The target is the MD-2-related lipid-recognition domain-containing protein of Anaeramoeba flamelloides.

Target sequence: MFRLFLISLILVSSVFSQEWEICDKTIDYELTLQNVTISPDPPRVGRDVTIKLEGELIKIVDGGSVNILIKYDGATIYNRESELCSDPDDFPCPHPQGKVKFHKSLQIPSFAPAGTYSGQISITDQDNDAPIICFKYDMPVVN

Starting nanobody, numbered sequentially rather than by an antibody scheme: QVQLQESGGGLVQAGGSLRLSCAASGNSDSLGIAGWYRQAPGKEREFVAAIIFRGWTKYADSVKGRFTISRDNAKNTVYLQMNSLKPEDTAVYYCASGFDGYWGQGTQVTVSS

The two are predicted to dock like this:
């Protein structure tokens, strides 16, 4: 009896619901984000980390920008903007309406401290600067 | 885009000091995480020092106690104060921006015995 409900408490999936969240749920994004995963889990200092996104585009996208913002202990440690269509293997442009999958890899610097990093990824359509997606993610990095 | 400019290298006698500077341009918080690497002729590039934010620092064992990394937020510049220099410190020193992999052109440090 007592052991069974302890095992049930351990299996509560609240851990997975804390991995990512939409920046502003009142915004009509062009991408309906369905899943975000990080590999490896946990990420390691000095190694690559890959972020994979899956979702549904409600319109064709032919260009835009990606902003990646990373914080550690409340301080911004990375804030860079790049072109969405710069690598067609990551995101082919024009991208039709419908299912979208892509991944992006970053190398965690060998001098980075272990601990939890807070990330935000924002993607903006070149068409009227419309928001494609914005989401936040916590990344527990180990040695 | 971020551009990194190193300065302050030169020729110095063993036991002397130099102060390297790495100035960033192209954005307002480009050096939130920055590091110094060095490369001697015929050797692999090695880590020297890093600064993550206002107080967190990391040093290679070979430079601990002799080198100090610091940041001037008003100038968007990271410094490497190098004291008690040894001939083994002779190398080209490179400033690097963290996750995006930007590098400066390097500055030569030569320590004569």
């Amino acid at each position: 009896m007592f052991r069974l409900f302890l095992i049930s408490l351990i299996l509560v999936s609240s851990v997975f619901s804390q991995e990512w969240e939409i920046c502003d749920k009142t915004i009509d994004y062009e991408l309906t984000l369905q899943n975000v995963t990080i590999s490896p889990d946990p990420p390691r200092v000095g190694r690559d980390v890959t972020i994979k996104l899956e979702g549904e585009l409600i319109k064709i996208v032919d260009g835009g920008s990606v902003n990646i913002l990373i914080k550690y202990d409340g301080a911004t440690i990375y804030n860079r903007e790049s072109e969405l269509c710069s690598d067609p293997d990551d995101f082919p442009c024009p991208h039709p309406q419908g299912k979208v999958k892509f991944h992006k890899s970053l190398q965690i610097p060998s001098f980075a401290p272990a601990g939890t990093y807070s990330g935000q990824i924002s993607i903006t359509d070149q068409d009227n600067d419309a928001p494609i997606i914005c989401f936040k993610y916590d990344m527990p990095v180990v040695n | 885009q971020v551009q990194l400019q190193e300065s302050g290298g030169g020729l110095v006698q063993a036991g002397g000091s130099l102060r390297l500077s790495c100035a960033a341009s192209g954005n307002s918080d480009s050096l939130g995480i920055a590091g110094w690497y060095r490369q001697a002729p015929g050797k692999e590039r090695e880590f020297v020092a890093a600064i993550i934010f206002r107080g967190w620092t990391k040093y290679a064992d070979s430079v601990k106690g002799r080198f100090t990394i610091s940041r001037d937020n008003a100038k968007n510049t990271v410094y490497l104060q190098m004291n008690s220099l040894k001939p083994e410190d002779t190398a080209v020193y490179y400033c690097a921006s963290g996750f995006d992999g930007y590098w400066g052109q390097g500055t030569q440090v030569t320590v004569s015995s």

All structures and changes in binding described here are computed predictions, not measurements.

## Design 1: R54S and F99T

The binder's R54, in CDR2, has no steady contact, while F99, in CDR3, packs against target I70, I77, Y78, I108, P109 and Y117. The double mutant is predicted to bind more loosely than the parent sequence, here the starting nanobody. It has no reliable pose. Threonine may be too small for this hydrophobic patch, although the mutations are not separated.

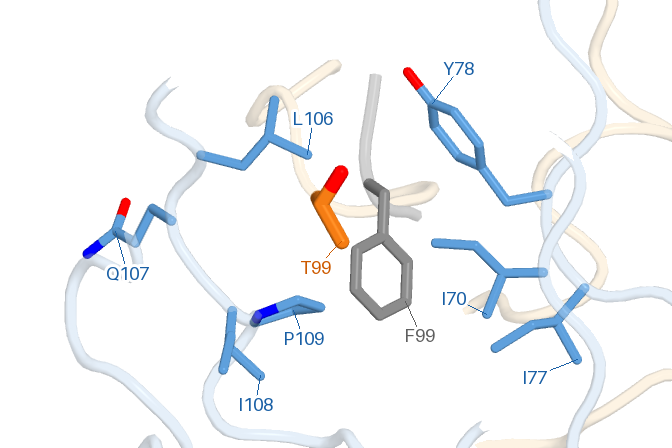
F99T near target I70, I77, Y78 and I108, with the old side chain gray, the new one orange and target residues blue. Only one of the repeated predictions is pictured each time, with dashes for its possible hydrogen bonds; the description keeps to bonds found in a majority of the models.

## Design 2: I33Y, F99L and D100Y

In CDR1, I33 touches target I77 and F111. In CDR3, F99 occupies its hydrophobic patch, and D100 packs against target Y78 and forms a salt bridge with R80. The mutations are predicted to reduce affinity. No dependable pose emerges to show which is responsible.

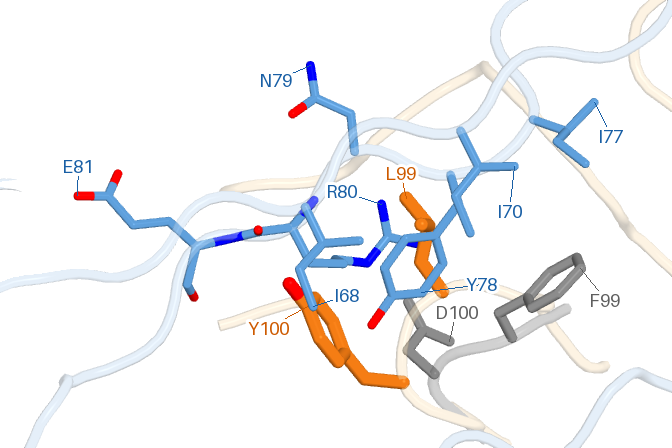
F99L and D100Y, laid onto the parent's pose, near target I77, Y78 and R80.

## Design 3: I33L, I52T and G101L

I33 lies against target I77 and F111, I52 in CDR2 meets target P113, and G101 in CDR3 has no lasting contact. Together, the mutations greatly strengthen the modelled association, and all three enter the parent sequence.

L33 adds target A112 and P113, T52 adds Y72, and L101 reaches P109 and F111. The binder's F99 also gains a backbone hydrogen bond with target I77. Fuller burial of the nonpolar target loop from P109 to P113 probably helps.

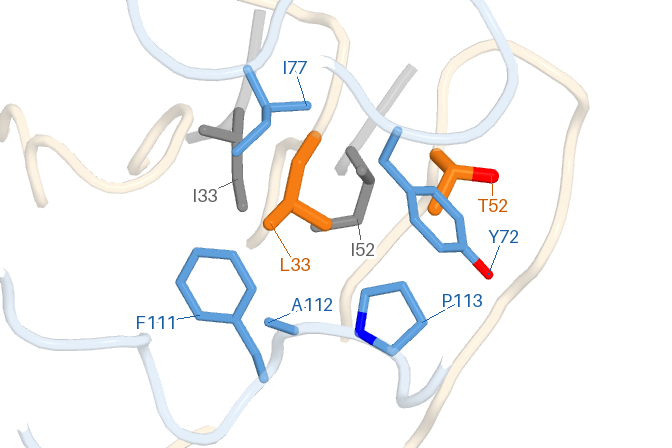
I33L and I52T near target Y72, I77, F111 and P113.

## Design 4: G98T

G98, in CDR3, only grazes target I77, P109 and F111. In the prediction, threonine here seems highly unfavorable to binding, and the complex has no convincing pose. Glycine may allow a close approach or backbone conformation that a side chain prevents.

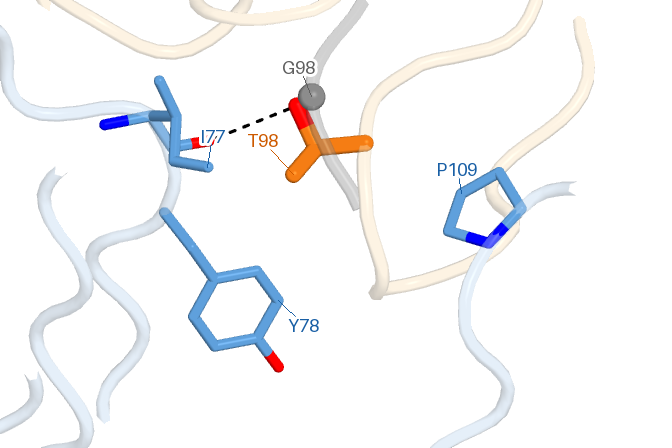
G98T near target I77, Y78 and P109.

## Design 5: D100S

D100 rests against target Y78 and pairs with R80. Versus the parent sequence, the mutant is expected to bind worse. S100 makes no steady contact, and the binder's framework Y37 loses a hydrogen bond to target S110. Serine probably lacks the reach and charge to replace aspartate.

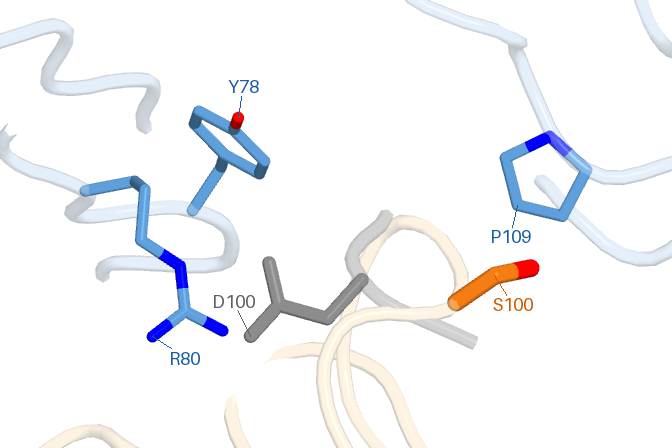
D100S near target Y78, R80 and P109.

## Design 6: R54Q and L101E

R54 now forms a salt bridge with target D73, and L101 covers target P109 and F111. This design is predicted to be a looser binder than the parent sequence. Q54 still touches D73 without the salt bridge, E101 loses its contacts, and the binder's Y37 loses its bond to target S110. A carboxylate plausibly suits the nonpolar loop poorly, though either mutation could contribute.

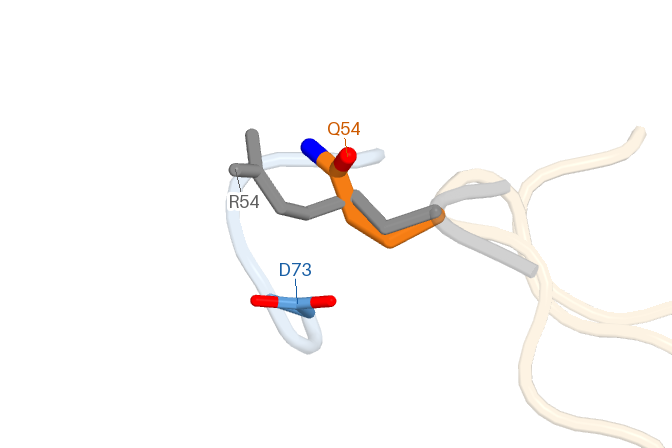
R54Q beside target D73.

## Design 7: F53I and G98L

F53, in CDR2, packs against target A75, and G98 sits lightly against target I77, P109 and F111. The pair is predicted to reduce affinity sharply. No reliable pose is found. As with threonine, crowding at position 98 could be the cause.

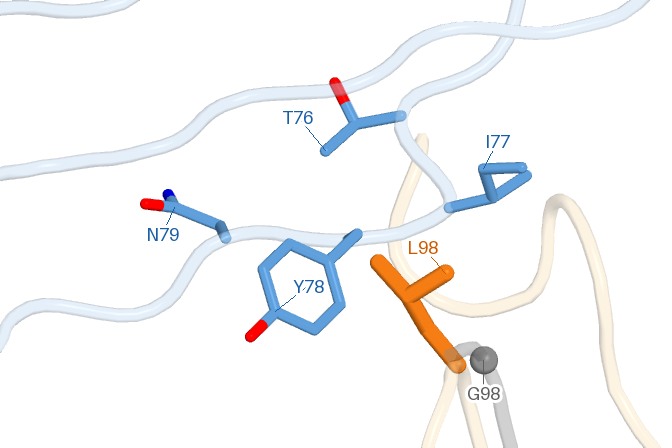
G98L near target T76, I77, Y78 and N79.

## Design 8: D29E and D100R

D29, in CDR1, brushes target T76, while D100 contacts target Y78 and R80. Relative to the parent sequence, the modelled association is much weaker, and the pose is uncertain. Arginine at position 100 may repel target R80, but D29E is not tested alone.

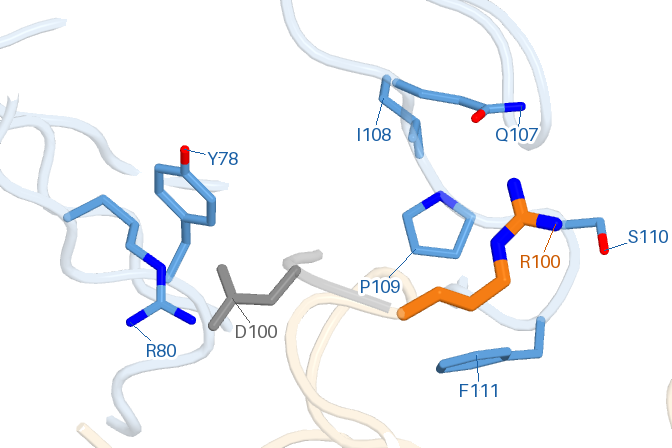
D100R, laid onto the parent's pose, near target Y78, R80 and Q107.

## Design 9: A34V and Y102D

A34, in CDR1, has no steady contact, and Y102, in CDR3, just reaches target R80. These mutations appear favorable to predicted binding, and both are carried forward.

V34 lightly touches target F111, D102 forms a salt bridge with target R80, and the binder's Q1 gains a hydrogen bond to that arginine. Charge pairing is a plausible explanation, though valine may contribute.

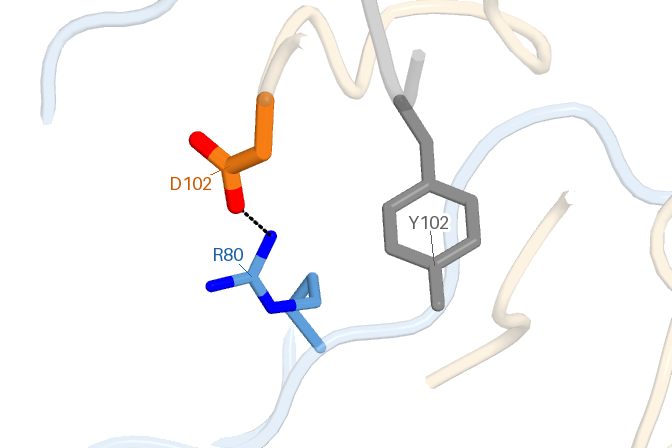
Y102D beside target R80.

## Design 10: A50K and F99Y

A50, in CDR2, packs against target F111, and F99 fills its patch while bonding to the backbone of target I77. Versus the parent sequence, the design is expected to bind far worse. It has no credible pose. Both mutations put polar groups at nonpolar contacts, where shedding water may be costly.

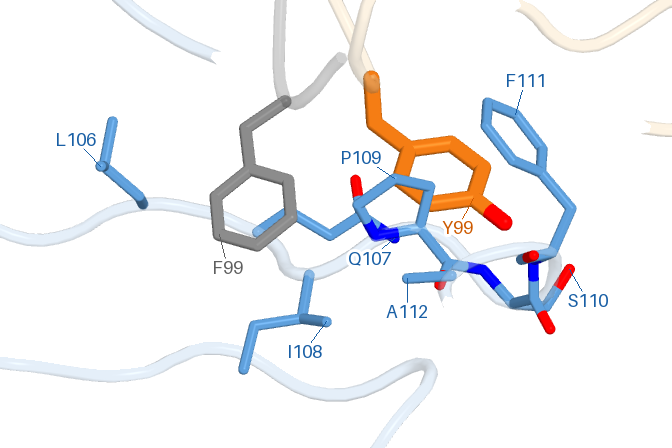
F99Y, laid onto the parent's pose, near target L106, I108 and P109.

## Design 11: F53R and R54S

F53 touches target A75, while R54 makes a salt bridge and a hydrogen bond with target D73. The design is predicted to bind more tightly and becomes the parent sequence.

R53 keeps the A75 contact, and S54 hydrogen-bonds to D73, so that salt bridge seems dispensable. The binder's D100 gains packing against target L106 and hydrogen bonds to the backbone of Q107. These gains may outweigh contacts lost by the binder's Q1, L33 and Y37.

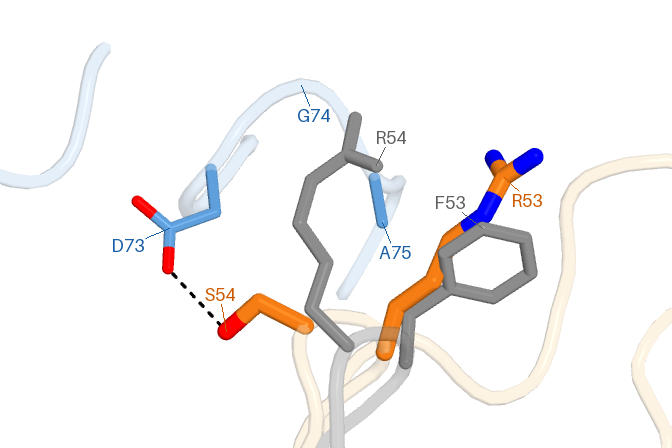
F53R and R54S near target D73, G74 and A75.

## Design 12: F99T

F99 now contacts target L106 as well as I70, I77, Y78, I108, P109 and Y117. Threonine is predicted to reduce affinity greatly. The pose shifts, and T99 keeps only the P109 contact and the backbone bond to I77. This single mutation suggests that the large ring matters, since the backbone bond does not compensate for its loss.

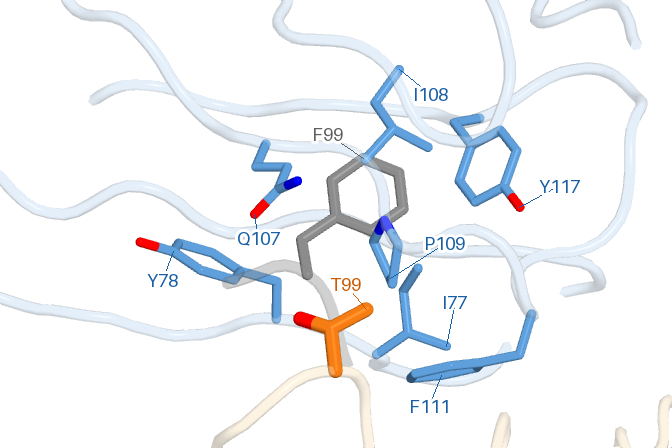
F99T near target I77, Y78, P109 and Y117.

## Design 13: L31H, A50V and F99Y

L31, in CDR1, grazes target T76, A50 meets target F111, and F99 sits in its patch. Relative to the parent sequence, the mutations markedly weaken the computed association.

In a shifted pose, H31 has no steady contact and V50 still touches F111. Y99 keeps target I77 and P109 but trades the rest of the patch for F111 and A112. Its hydroxyl may fit the original site poorly, although the other mutations could also move the binder.

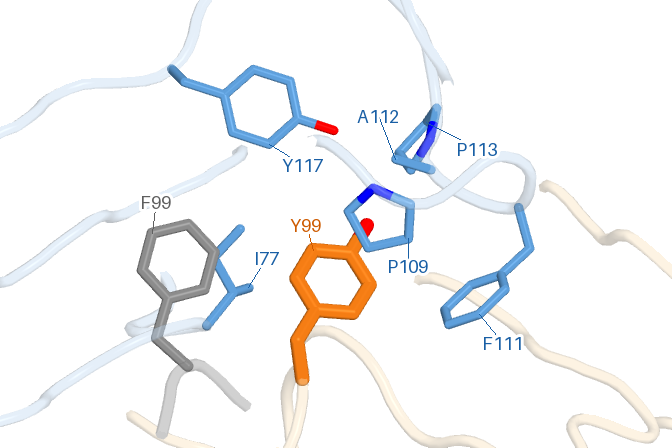
F99Y, with the old binder laid onto the new pose, near target I77, P109, F111 and A112.

## Design 14: F99T and D100P

Next to F99 and its hydrophobic contacts, D100 touches target Y78 and L106 and hydrogen-bonds to Y78 and the backbone of Q107. The combination seems very unfavorable to predicted binding, and no trustworthy pose results. F99T is already costly alone, and proline, lacking a backbone NH, may further disturb the hydrogen bonding.

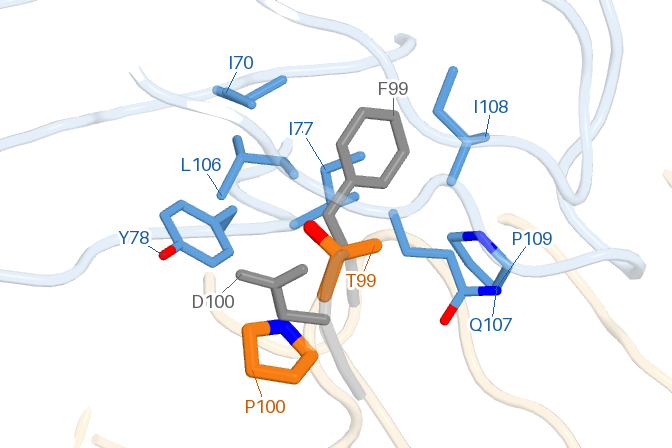
F99T and D100P near target Y78, L106, Q107 and I108.

## Design 15: S30A

S30, in CDR1, makes only slight contact with target T76. Versus the parent sequence, the mutant is expected to bind better, so S30A is kept.

A30 just reaches target R80, which the binder's V2 now packs against. A hydrogen bond from the binder's R53 to the backbone of target T76 replaces one from G32. Alanine's own contact hardly explains the gain, which may reflect loop rearrangement.

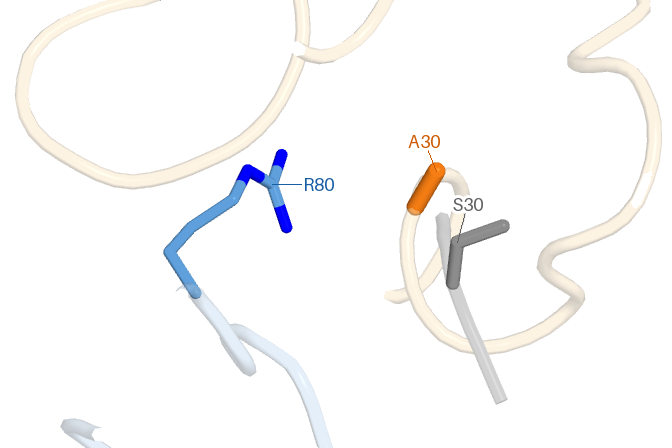
S30A, with the old binder laid onto the new pose, beside target R80.

## Design 16: F99L

F99 spans the target patch from I70 and Y78 to L106 and Y117. The leucine mutant is predicted to be a much looser binder than the parent sequence. L99 retains target I77, Y78 and P109 and forms a backbone bond with I77, but loses I70, L106, I108 and Y117. Hydrophobicity apparently is not enough without the size and shape of phenylalanine.

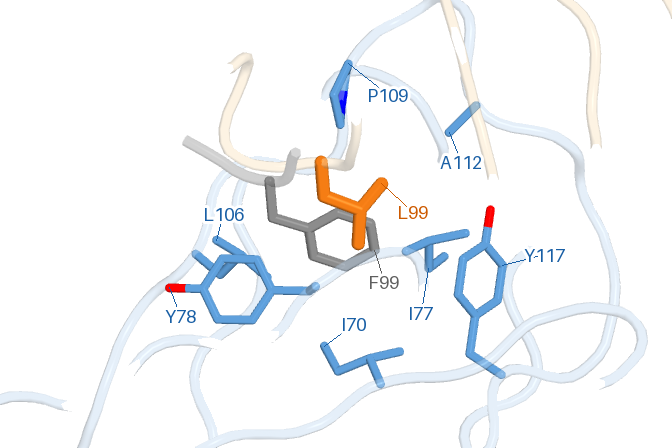
F99L near target I70, I77, Y78, L106 and Y117.

## Design 17: G32D, L33D and S97N

In CDR1, G32 grazes target T76 and I77, and L33 packs against target I77, P109, F111 and A112. S97, in CDR3, brushes target R80. The mutations are predicted to reduce affinity substantially, leaving no reliable pose. Two carboxylates beside a largely nonpolar surface are a likely cause.

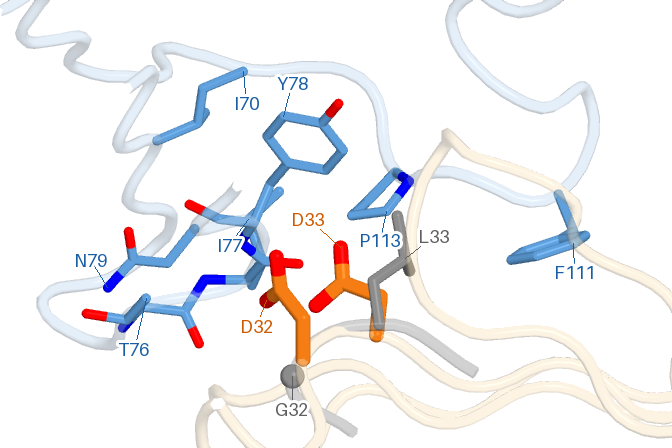
G32D and L33D, laid onto the parent's pose, near target T76, I77 and F111.

## Design 18: W56F and S97G

W56, in CDR2, packs against target P113, and S97 lies at the edge of target R80. Relative to the parent sequence, the pair greatly weakens the modelled association. F56 still meets P113 and G97 grazes target I77, while the binder's V2 and D29 lose their contacts with target R80, T76 and N79. A smaller ring or more flexible CDR3 could matter, but the contacts do not settle this.

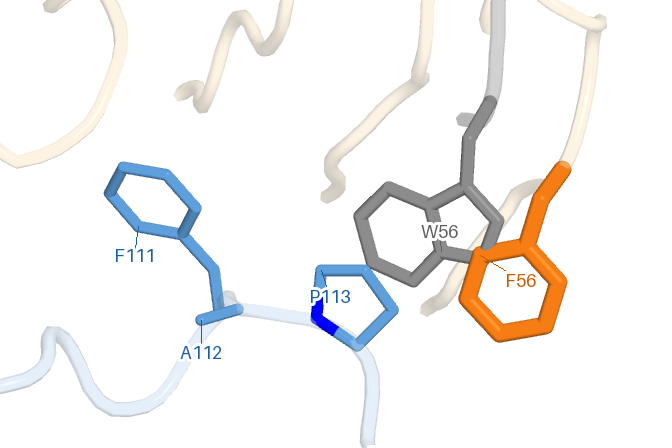
W56F near target F111, A112 and P113.

## What the predictions favor

The best design overall is design 15, which carries S30A, I33L, A34V, I52T, F53R, R54S, G101L and Y102D. It has a confidently modelled interface and is predicted to bind far better than the starting nanobody.

Final sequence: QVQLQESGGGLVQAGGSLRLSCAASGNSDALGLVGWYRQAPGKEREFVAAITRSGWTKYADSVKGRFTISRDNAKNTVYLQMNSLKPEDTAVYYCASGFDLDWGQGTQVTVSS

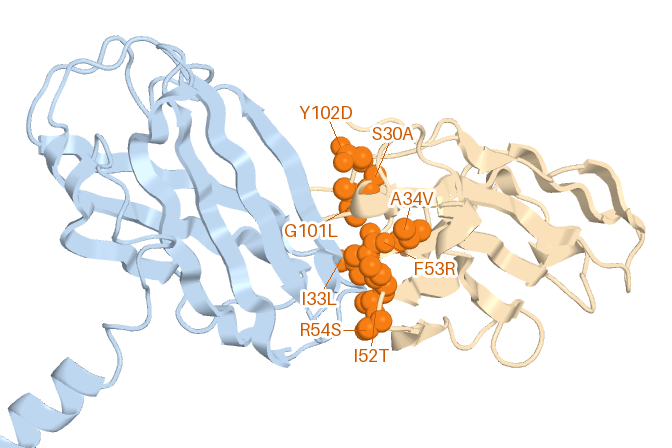
The final complex, with the target pale blue, the binder pale orange and side chains that differ from the start as orange spheres.

The predictions favor a hydrophobic center. Binder position 99 prefers phenylalanine against target I70, I77, Y78, L106, I108, P109 and Y117. The target loop from P109 to P113 suits leucines at binder positions 33 and 101, supported by Y37, F47 and A50 around target F111, and by T52 and W56 at target P113.

At the edges, the models favor polar partners: binder D102 for target R80, D100 for the backbone of Q107, S54 for D73, R53 for the backbone of T76, and D29 for N79. Alanine is preferred to serine at binder position 30.

The clearest changes to avoid, each tested alone, are threonine or leucine at binder position 99, threonine in place of G98, and serine in place of D100. Designs with several mutations also argue, less directly, against tyrosine at 99, arginine at 100, and charges at 33, 50 or 101, where the binder meets the target's nonpolar surface.